Researcher: The target is sorbitol dehydrogenase from Ecdysozoa, possibly a single domain of it, with this sequence: MSVDNLAAVLHGVNDLRLEQVKVPTPTKGQLLIRVHTVGICGSDVHYWTHGAIGNFVVKQPMIVGHETSGTVEQVGEGVENFKIGDRVALEPGLPCKGCHQCKIGRYNLCPSMKFFATPPVDGTLTRFVVHDADFCFKKVLFV

The starting design is a 74-residue minibinder: GSEELAEFIRRMIELAILLAQGGDPNAKVTMRIRFDPDELTLYVTVESDDGRKVSVDITVDPDEPDHATVHFNN

This is the structural model for those sequences.
């Protein structure tokens, strides 16, 4: 049985498509997340209608969407404190974790920061994404 | 703004129709749309005569009317 990974993929100005993409495989330190909800805001729409925001230009197909919640589908190597079925929210930025700002805990100021749905980085409006476990946060709905 | 978000939502619905049609724009589909005012959620289901089904839930935020969340159903 093929795994369904429906995604909203922007191919260019005014060229948004719903299509199947490959289910990603979590690497060391990552989680595979089954996506439940995805936030869409003005930046996603602007990429759709204009193809760029400032110097961030959509030059290749890109999944849109950035504010994400879901459940852990698979736990990558070396990840502790998460299990399959955990409900999580995803921080949309992924800092390098090695620069001065990251070392002092101010990773929002990381000069090498990557963000969901910011070219060339894919967003999360798809059924499955991978993300660094350090930037996935458990939701507080334990029995 | 909110007009641009509405255009995005309309495009998502159009794409759900096309996906349910299997890429044939002449294929017949049935679309059901329900809005739940308590959840502020638009439930869209598109189904073809041969059983292809696409379902998308779109929730708006009353405090951020230019923001929406999307859930792909089965």
């Amino acid at each position: 049985m093929s795994v369904d990974n429906l995604a909203a993929v922007l191919h260019g100005v005014n060229d948004l498509r719903l299509e199947q993409v490959k289910v990603p495989t979590p690497t060391k330190g990552q989680l595979l997340i089954r996506v439940h909800t995805v936030g869409i805001c003005g930046s996603d729409v602007h990429y759709w209608t204009h193809g760029a925001i400032g110097n961030f230009v959509v030059k290749q197909p890109m999944i849109v969407g950035h504010e994400t919640s879901g459940t852990v589908e698979q736990v990558g190597e070396g990840v502790e404190n998460f299990k399959i079925g955990d409900r999580v929210a995803l921080e949309p930025g992924l800092p390098c974790k090695g620069c001065h700002q990251c070392k002092i805990g101010r990773y929002n100021l990381c000069p090498s920061m990557k963000f969901f749905a910011t070219p060339p980085v894919d967003g999360t409006l798809t059924r499955f994404v991978v993300h660094d476990a350090d930037f996935c946060f458990k939701k507080v709905l334990f029995v | 703004g909110s007009e641009e978000l509405a255009e995005f939502i309309r495009r998502m619905i159009e794409l759900a129709i096309l996906l349910a049609q299997g890429g044939d724009p002449n294929a017949k589909v049935t679309m059901r749309i329900r809005f739940d005012p308590d959840e502020l959620t638009l439930y869209v289901t598109v189904e073809s005569d041969d059983g292809r089904k696409v379902s998308v839930d779109i929730t708006v935020d009353p405090d951020e009317p230019d923001h929406a969340t999307v859930h792909f159903n089965n």

Where does it sit on the target?

Modeller: Its first helix lies against a largely hydrophobic surface that includes target L6, L16, L18, V45 and W48. Its fourth strand pairs with a target strand through backbone hydrogen bonds to V38 and I40. All structures and binding effects here are computed predictions, not measurements.

Researcher: Does L19H, in the binder's first helix, hurt or help binding?

Modeller: It is predicted to help, and this mutant becomes the reference, the design that further mutations build on. Histidine rests against target L6 just as leucine does, so the contacts don't explain the advantage of the more polar ring.

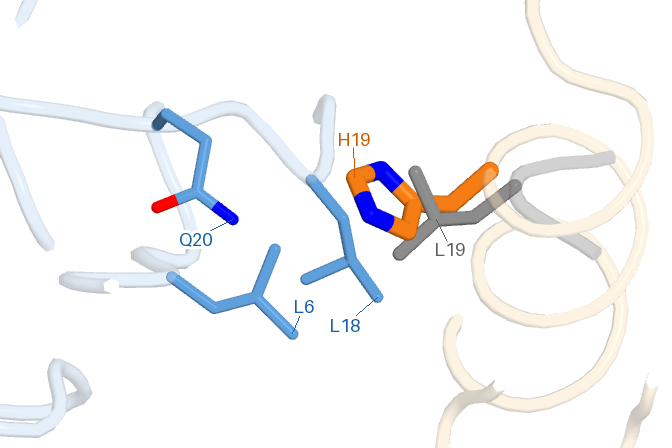
L19H beside target L6, L18 and Q20, with the old side chain gray, the new one orange and target residues blue. These views use one predicted model apiece and draw its polar contacts as dashes; the description keeps to bonds found in a majority of the models.

Researcher: Does F8L, in the same helix, disrupt association with the target?

Modeller: Yes, predicted association suffers, so F8 stays. The phenylalanine contacts target L16, I40, V45 and W48, whereas the mutant has no reliable placement. The smaller leucine probably cannot span that hydrophobic patch.

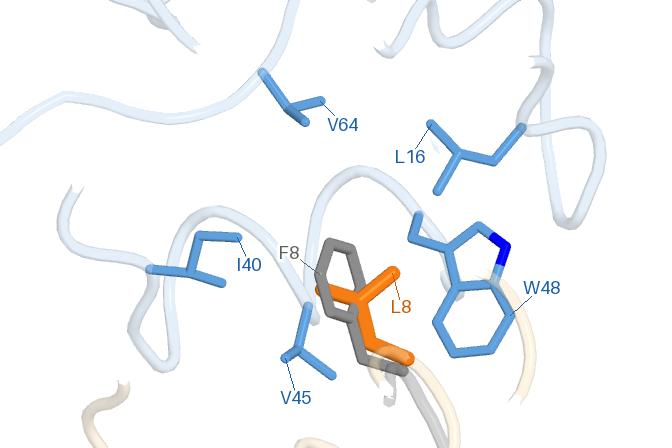
F8L among target L16, I40, V45, W48 and V64.

Researcher: Does L15N make this a weaker binder?

Modeller: Yes, far weaker in the prediction, and L15 is kept. This helix leucine lies across target L16, R17 and L18; with asparagine, the binder's position is uncertain. A polar amide likely pays to shed water there and gains little from the neighbouring leucines.

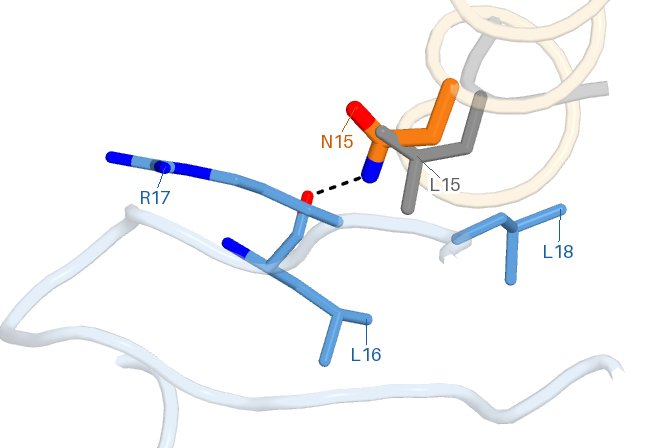
L15N facing target L16, R17 and L18.

Researcher: How does a mutant combining M12L, H19L and T69V compare with the reference?

Modeller: It probably matches it in predicted binding, and none of the three is retained. In the helix, M12 only grazes target L16, L18 and L125, while L12 settles against target L18. Either residue at binder position 19 meets target L6, and either at strand position 69 meets target T37. Individual effects could be small or could cancel.

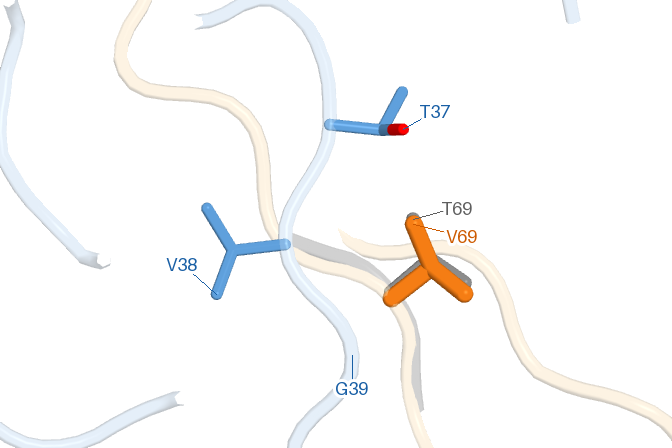
T69V alongside target T37, V38 and G39.

Researcher: Would D66F, in the loop before the binder's fourth strand, hurt its grip?

Modeller: No, the modelled grip improves, making this the new reference. Aspartate just brushes target I40, C41 and G42, whereas phenylalanine lies against G42 and forms a backbone-to-backbone hydrogen bond with it.

The binder also shifts. Its F8 gains target C41 but loses L16 and W48, its E7 leaves target W48, and its R11 gains contact with target V45 and a hydrogen bond to N14. Replacing a charge with a hydrophobic ring may let the loop lie closer, though the benefit could also come from the wider rearrangement.

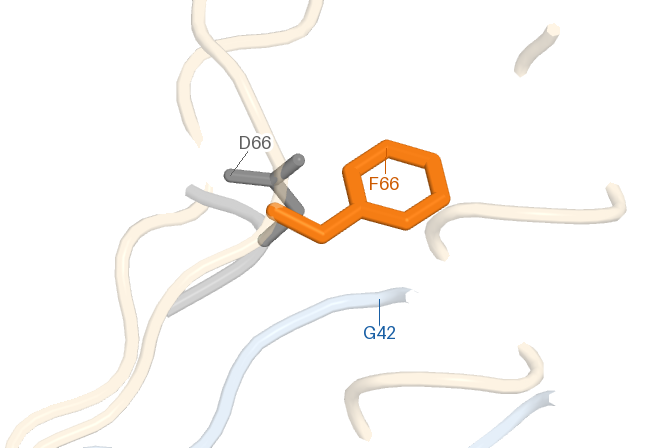
D66F next to target G42.

Researcher: Does H19L on its own confer improved recognition of the target?

Modeller: Yes, predicted recognition improves, and leucine returns to the reference. In the shifted pose, both side chains contact target L18 and L125 instead of L6. That pair of leucines plausibly prefers a nonpolar partner. Histidine is favored before the shift, so the preference seems to depend on how the binder sits.

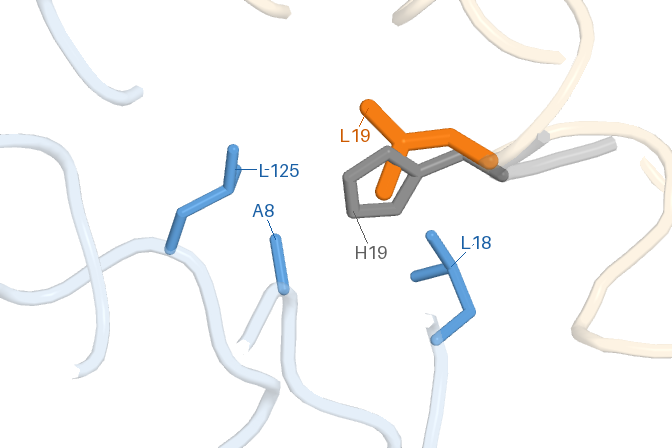
H19L near target A8, L18 and L125.

Researcher: Do the binder mutations L18M, T41I and N73L together hurt or help?

Modeller: They help computed binding, and all three carry forward. In the helix, binder L18 touches target L18, while the longer, flexible methionine also reaches target L16. Binder position 41, in the second strand, has no lasting contact either way. In the tail, N73L gives up a faint contact with target R127, and the backbone of binder N74 gains a hydrogen bond to that arginine. No one mutation can be given the credit.

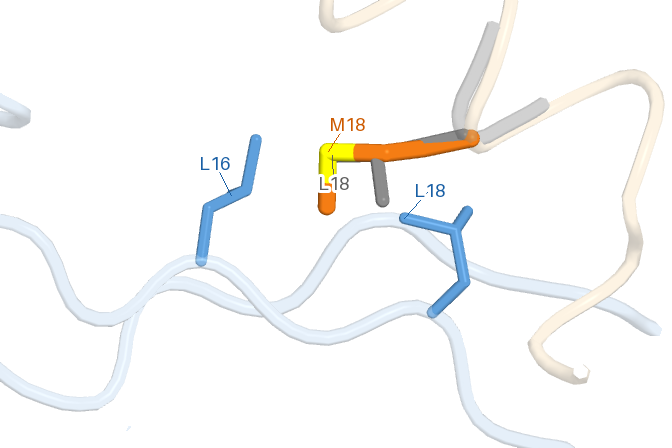
Binder mutation L18M against target L16 and L18.

Researcher: Does V46A, in the binder's second strand, disrupt association?

Modeller: No, predicted association is essentially unaffected, and the reference keeps valine. Neither side chain consistently reaches the target. Binder F72 picks up a contact with target H36, without evident benefit.

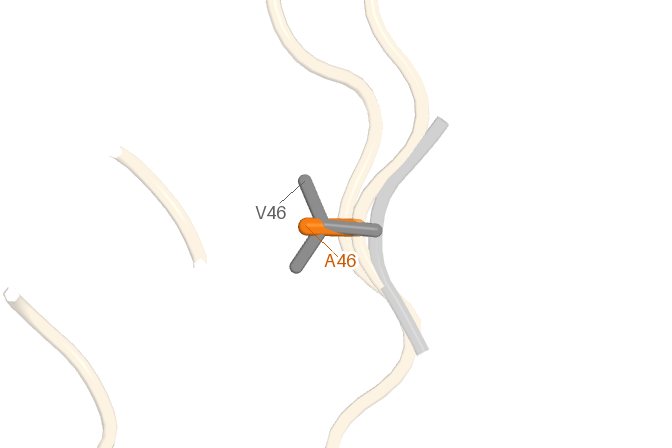
V46A, with no target residue close enough to draw.

Researcher: Do E7N, M12R and V70A together make a weaker binder?

Modeller: Yes, a much weaker one is predicted, and the set is dropped. In the reference helix, E7 skims target T49 and M12 rests on target I40. Strand residue V70 pairs its backbone with target V38 and touches target L125. The mutant cannot be placed with confidence. Putting a charge against isoleucine or shrinking the valine could each be costly, but the three effects aren't separated.

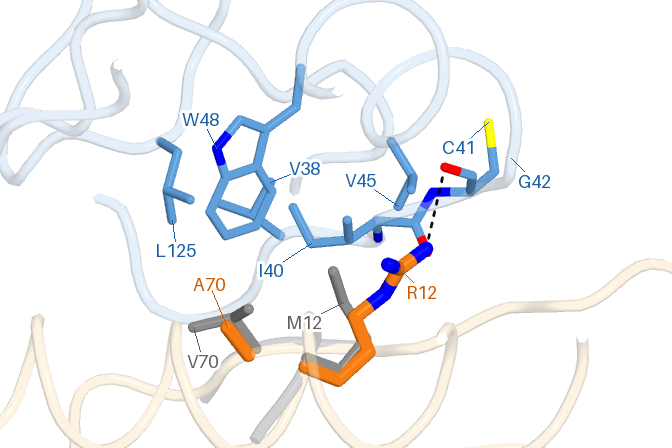
V70A and M12R with target V38, I40, C41, G42, V45, W48 and L125.

Researcher: How does S55A compare with the reference?

Modeller: It is expected to perform about equally, so serine stays. This position in the binder's third strand makes no stable target contact with or without the hydroxyl.

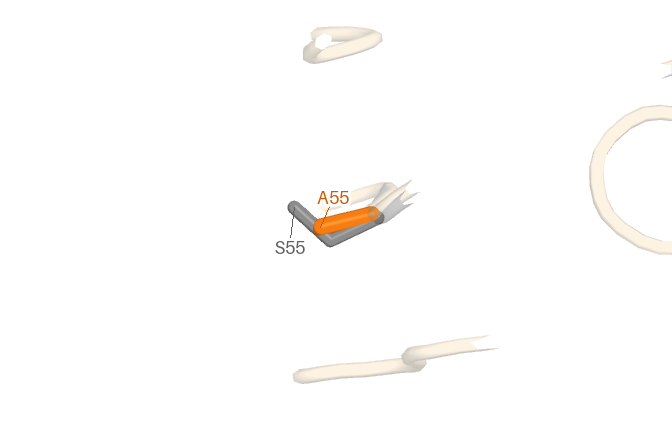
S55A, with no target residue in drawing range.

Researcher: Would A27R hurt the binder's grip?

Modeller: No, modelled binding holds steady, and the reference is unchanged. Like alanine, the long, charged arginine finds no regular partner on the target from this loop.

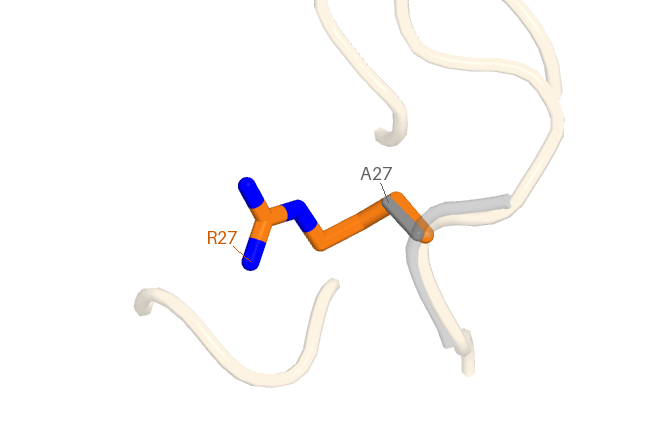
A27R, with no target residue near enough to show.

Researcher: Does D63N improve recognition?

Modeller: No, predicted recognition is about the same, and aspartate remains. Neither residue engages the target from this binder loop, which probably explains why removing the charge matters little.

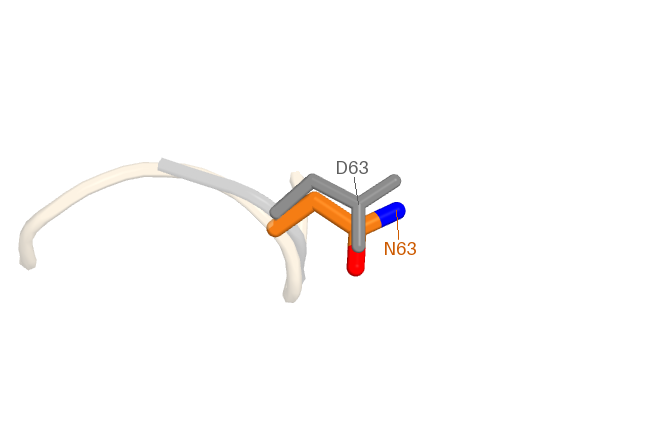
D63N, with no target residue close enough to appear.

Researcher: Do P37G, D49E and F66L, all in binder loops, hurt or help?

Modeller: They hurt predicted binding badly, and none is kept. Binder positions 37 and 49 lack persistent target contacts before and after. F66 has its backbone bond to target G42, whereas L66 merely grazes target I40, C41 and G42. The bond from binder N74 to target R127 also disappears. F66L is the likeliest cause, though the other two could affect the binder's fold.

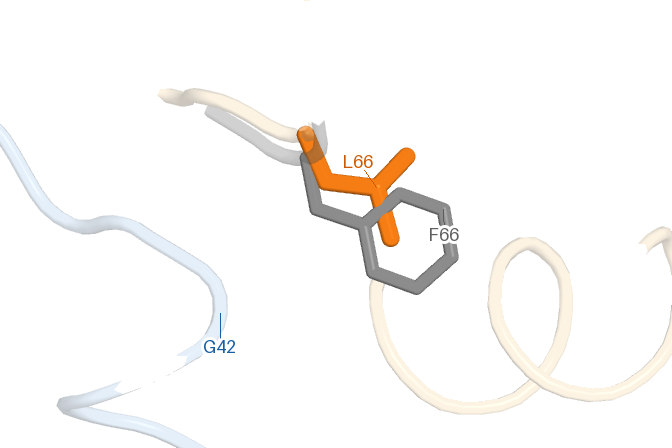
F66L beside target G42.

Researcher: Does R11E, in the binder's first helix, disrupt association?

Modeller: Yes, computed association is weaker, so arginine stays. It hydrogen-bonds to target N14 and lies along V45, W48 and T49. Glutamate retains only the V45 and W48 contacts. It is shorter, oppositely charged and lacks arginine's hydrogen-bond donors, any of which may contribute.

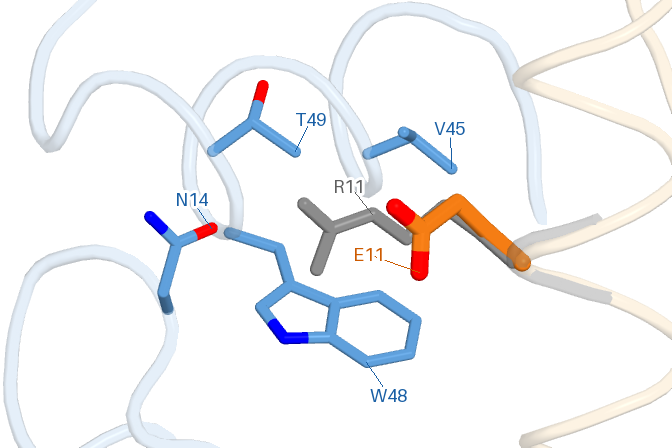
R11E with target N14, V45, W48 and T49.

Researcher: Does T69V alone make the binder weaker?

Modeller: No, predicted binding is about unchanged, and threonine is retained. Threonine lightly touches target T37, V38 and G39. The similarly shaped valine sits more firmly on T37, and binder F66 gains packing against target G42. Both branched residues suit a strand, which may make them interchangeable here.

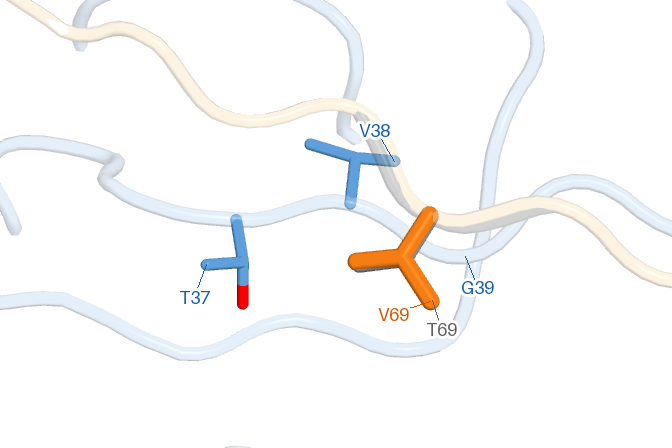
T69V across from target T37, V38 and G39.

Researcher: How does F66D compare with the reference?

Modeller: It is predicted to underperform by a wide margin, so F66 stays. The reference has the backbone bond to target G42, while restoring aspartate leaves no dependable bound arrangement. A carboxylate may be poorly tolerated where the loop now meets the target.

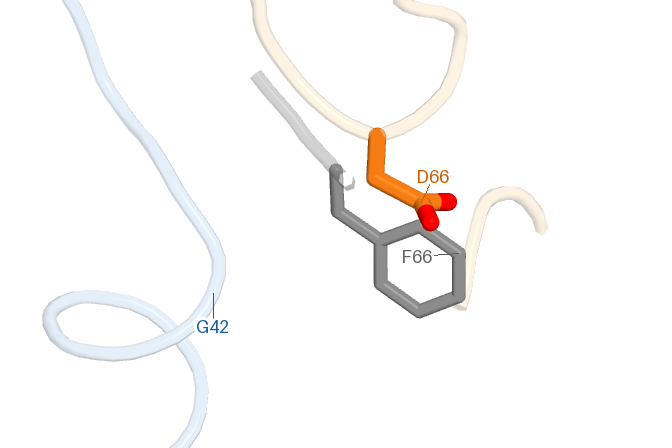
F66D near target G42.

Researcher: Would F66Q hurt the binder's grip?

Modeller: Yes, it greatly weakens the modelled grip and is discarded. This mutant's placement is also too uncertain to show whether the bond to target G42 survives. Glutamine is neutral, so charge alone is an unlikely explanation. Any of these backbones could in principle make that bond, which suggests that the phenyl ring helps position the loop.

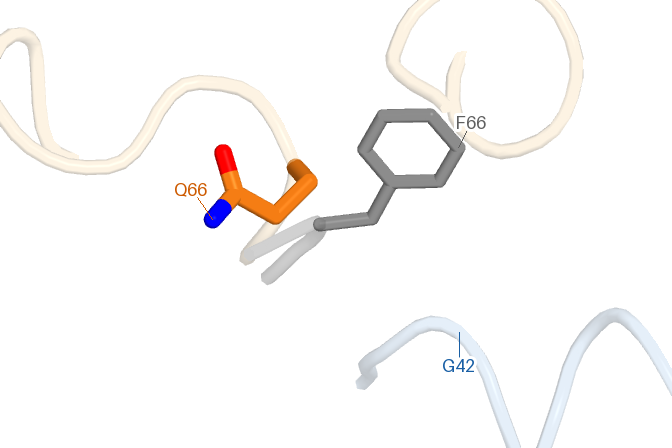
F66Q near target G42.

Researcher: Does E14K, in the binder's first helix, improve recognition?

Modeller: No, predicted recognition is much the same, and glutamate stays. Both residues lean on target W48, probably through their methylene groups, so the sign of the charge seems unimportant.

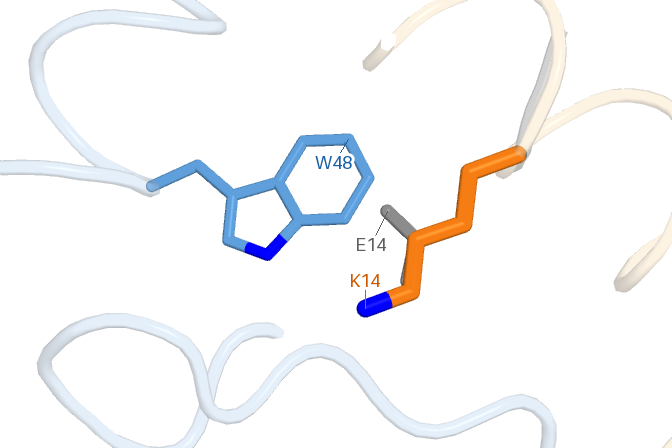
E14K against target W48.

Researcher: Which design is best overall?

Modeller: The one carrying L18M, T41I, D66F and N73L, with position 19 back at its original leucine. It is predicted to bind far better than the starting design, and its interface is modelled with confidence. Its sequence is: GSEELAEFIRRMIELAIMLAQGGDPNAKVTMRIRFDPDELILYVTVESDDGRKVSVDITVDPDEPFHATVHFLN

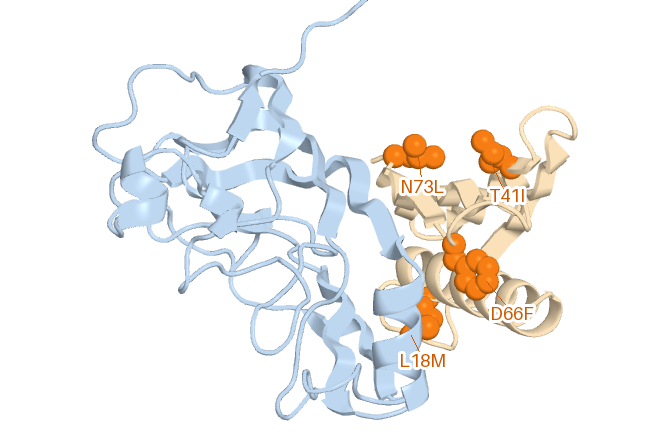
The whole final complex, with the target pale blue, the binder pale orange and side chains that differ from the start as orange spheres.

Researcher: What does this target want from a binder?

Modeller: The predictions favor a paired strand beside a helix with a hydrophobic face. Binder F66, A68, V70 and F72 make backbone hydrogen bonds to target G42, I40, V38 and H36, respectively, and V70 and F72 also cover target L125. Phenylalanine is the preferred residue among those tried at binder position 66.

On the helix, they favor aromatic F8 against target C41, G42 and V45, nonpolar L15 against target W48 and L125, and the long hydrogen-bond donor R11 reaching target N14. In this pose, binder L19 suits target L18 and L125. Binder M12 on target I40 and binder M18 on target L16 and L18 extend that face, though their support comes only from combined mutants.

The changes to avoid in the binder are leucine at 8, glutamate at 11, asparagine at 15, and aspartate or glutamine at 66, along with the combinations containing M12R and V70A or F66L. The substitutions tried at 14, 27, 46, 55, 63 and 69 make little predicted difference.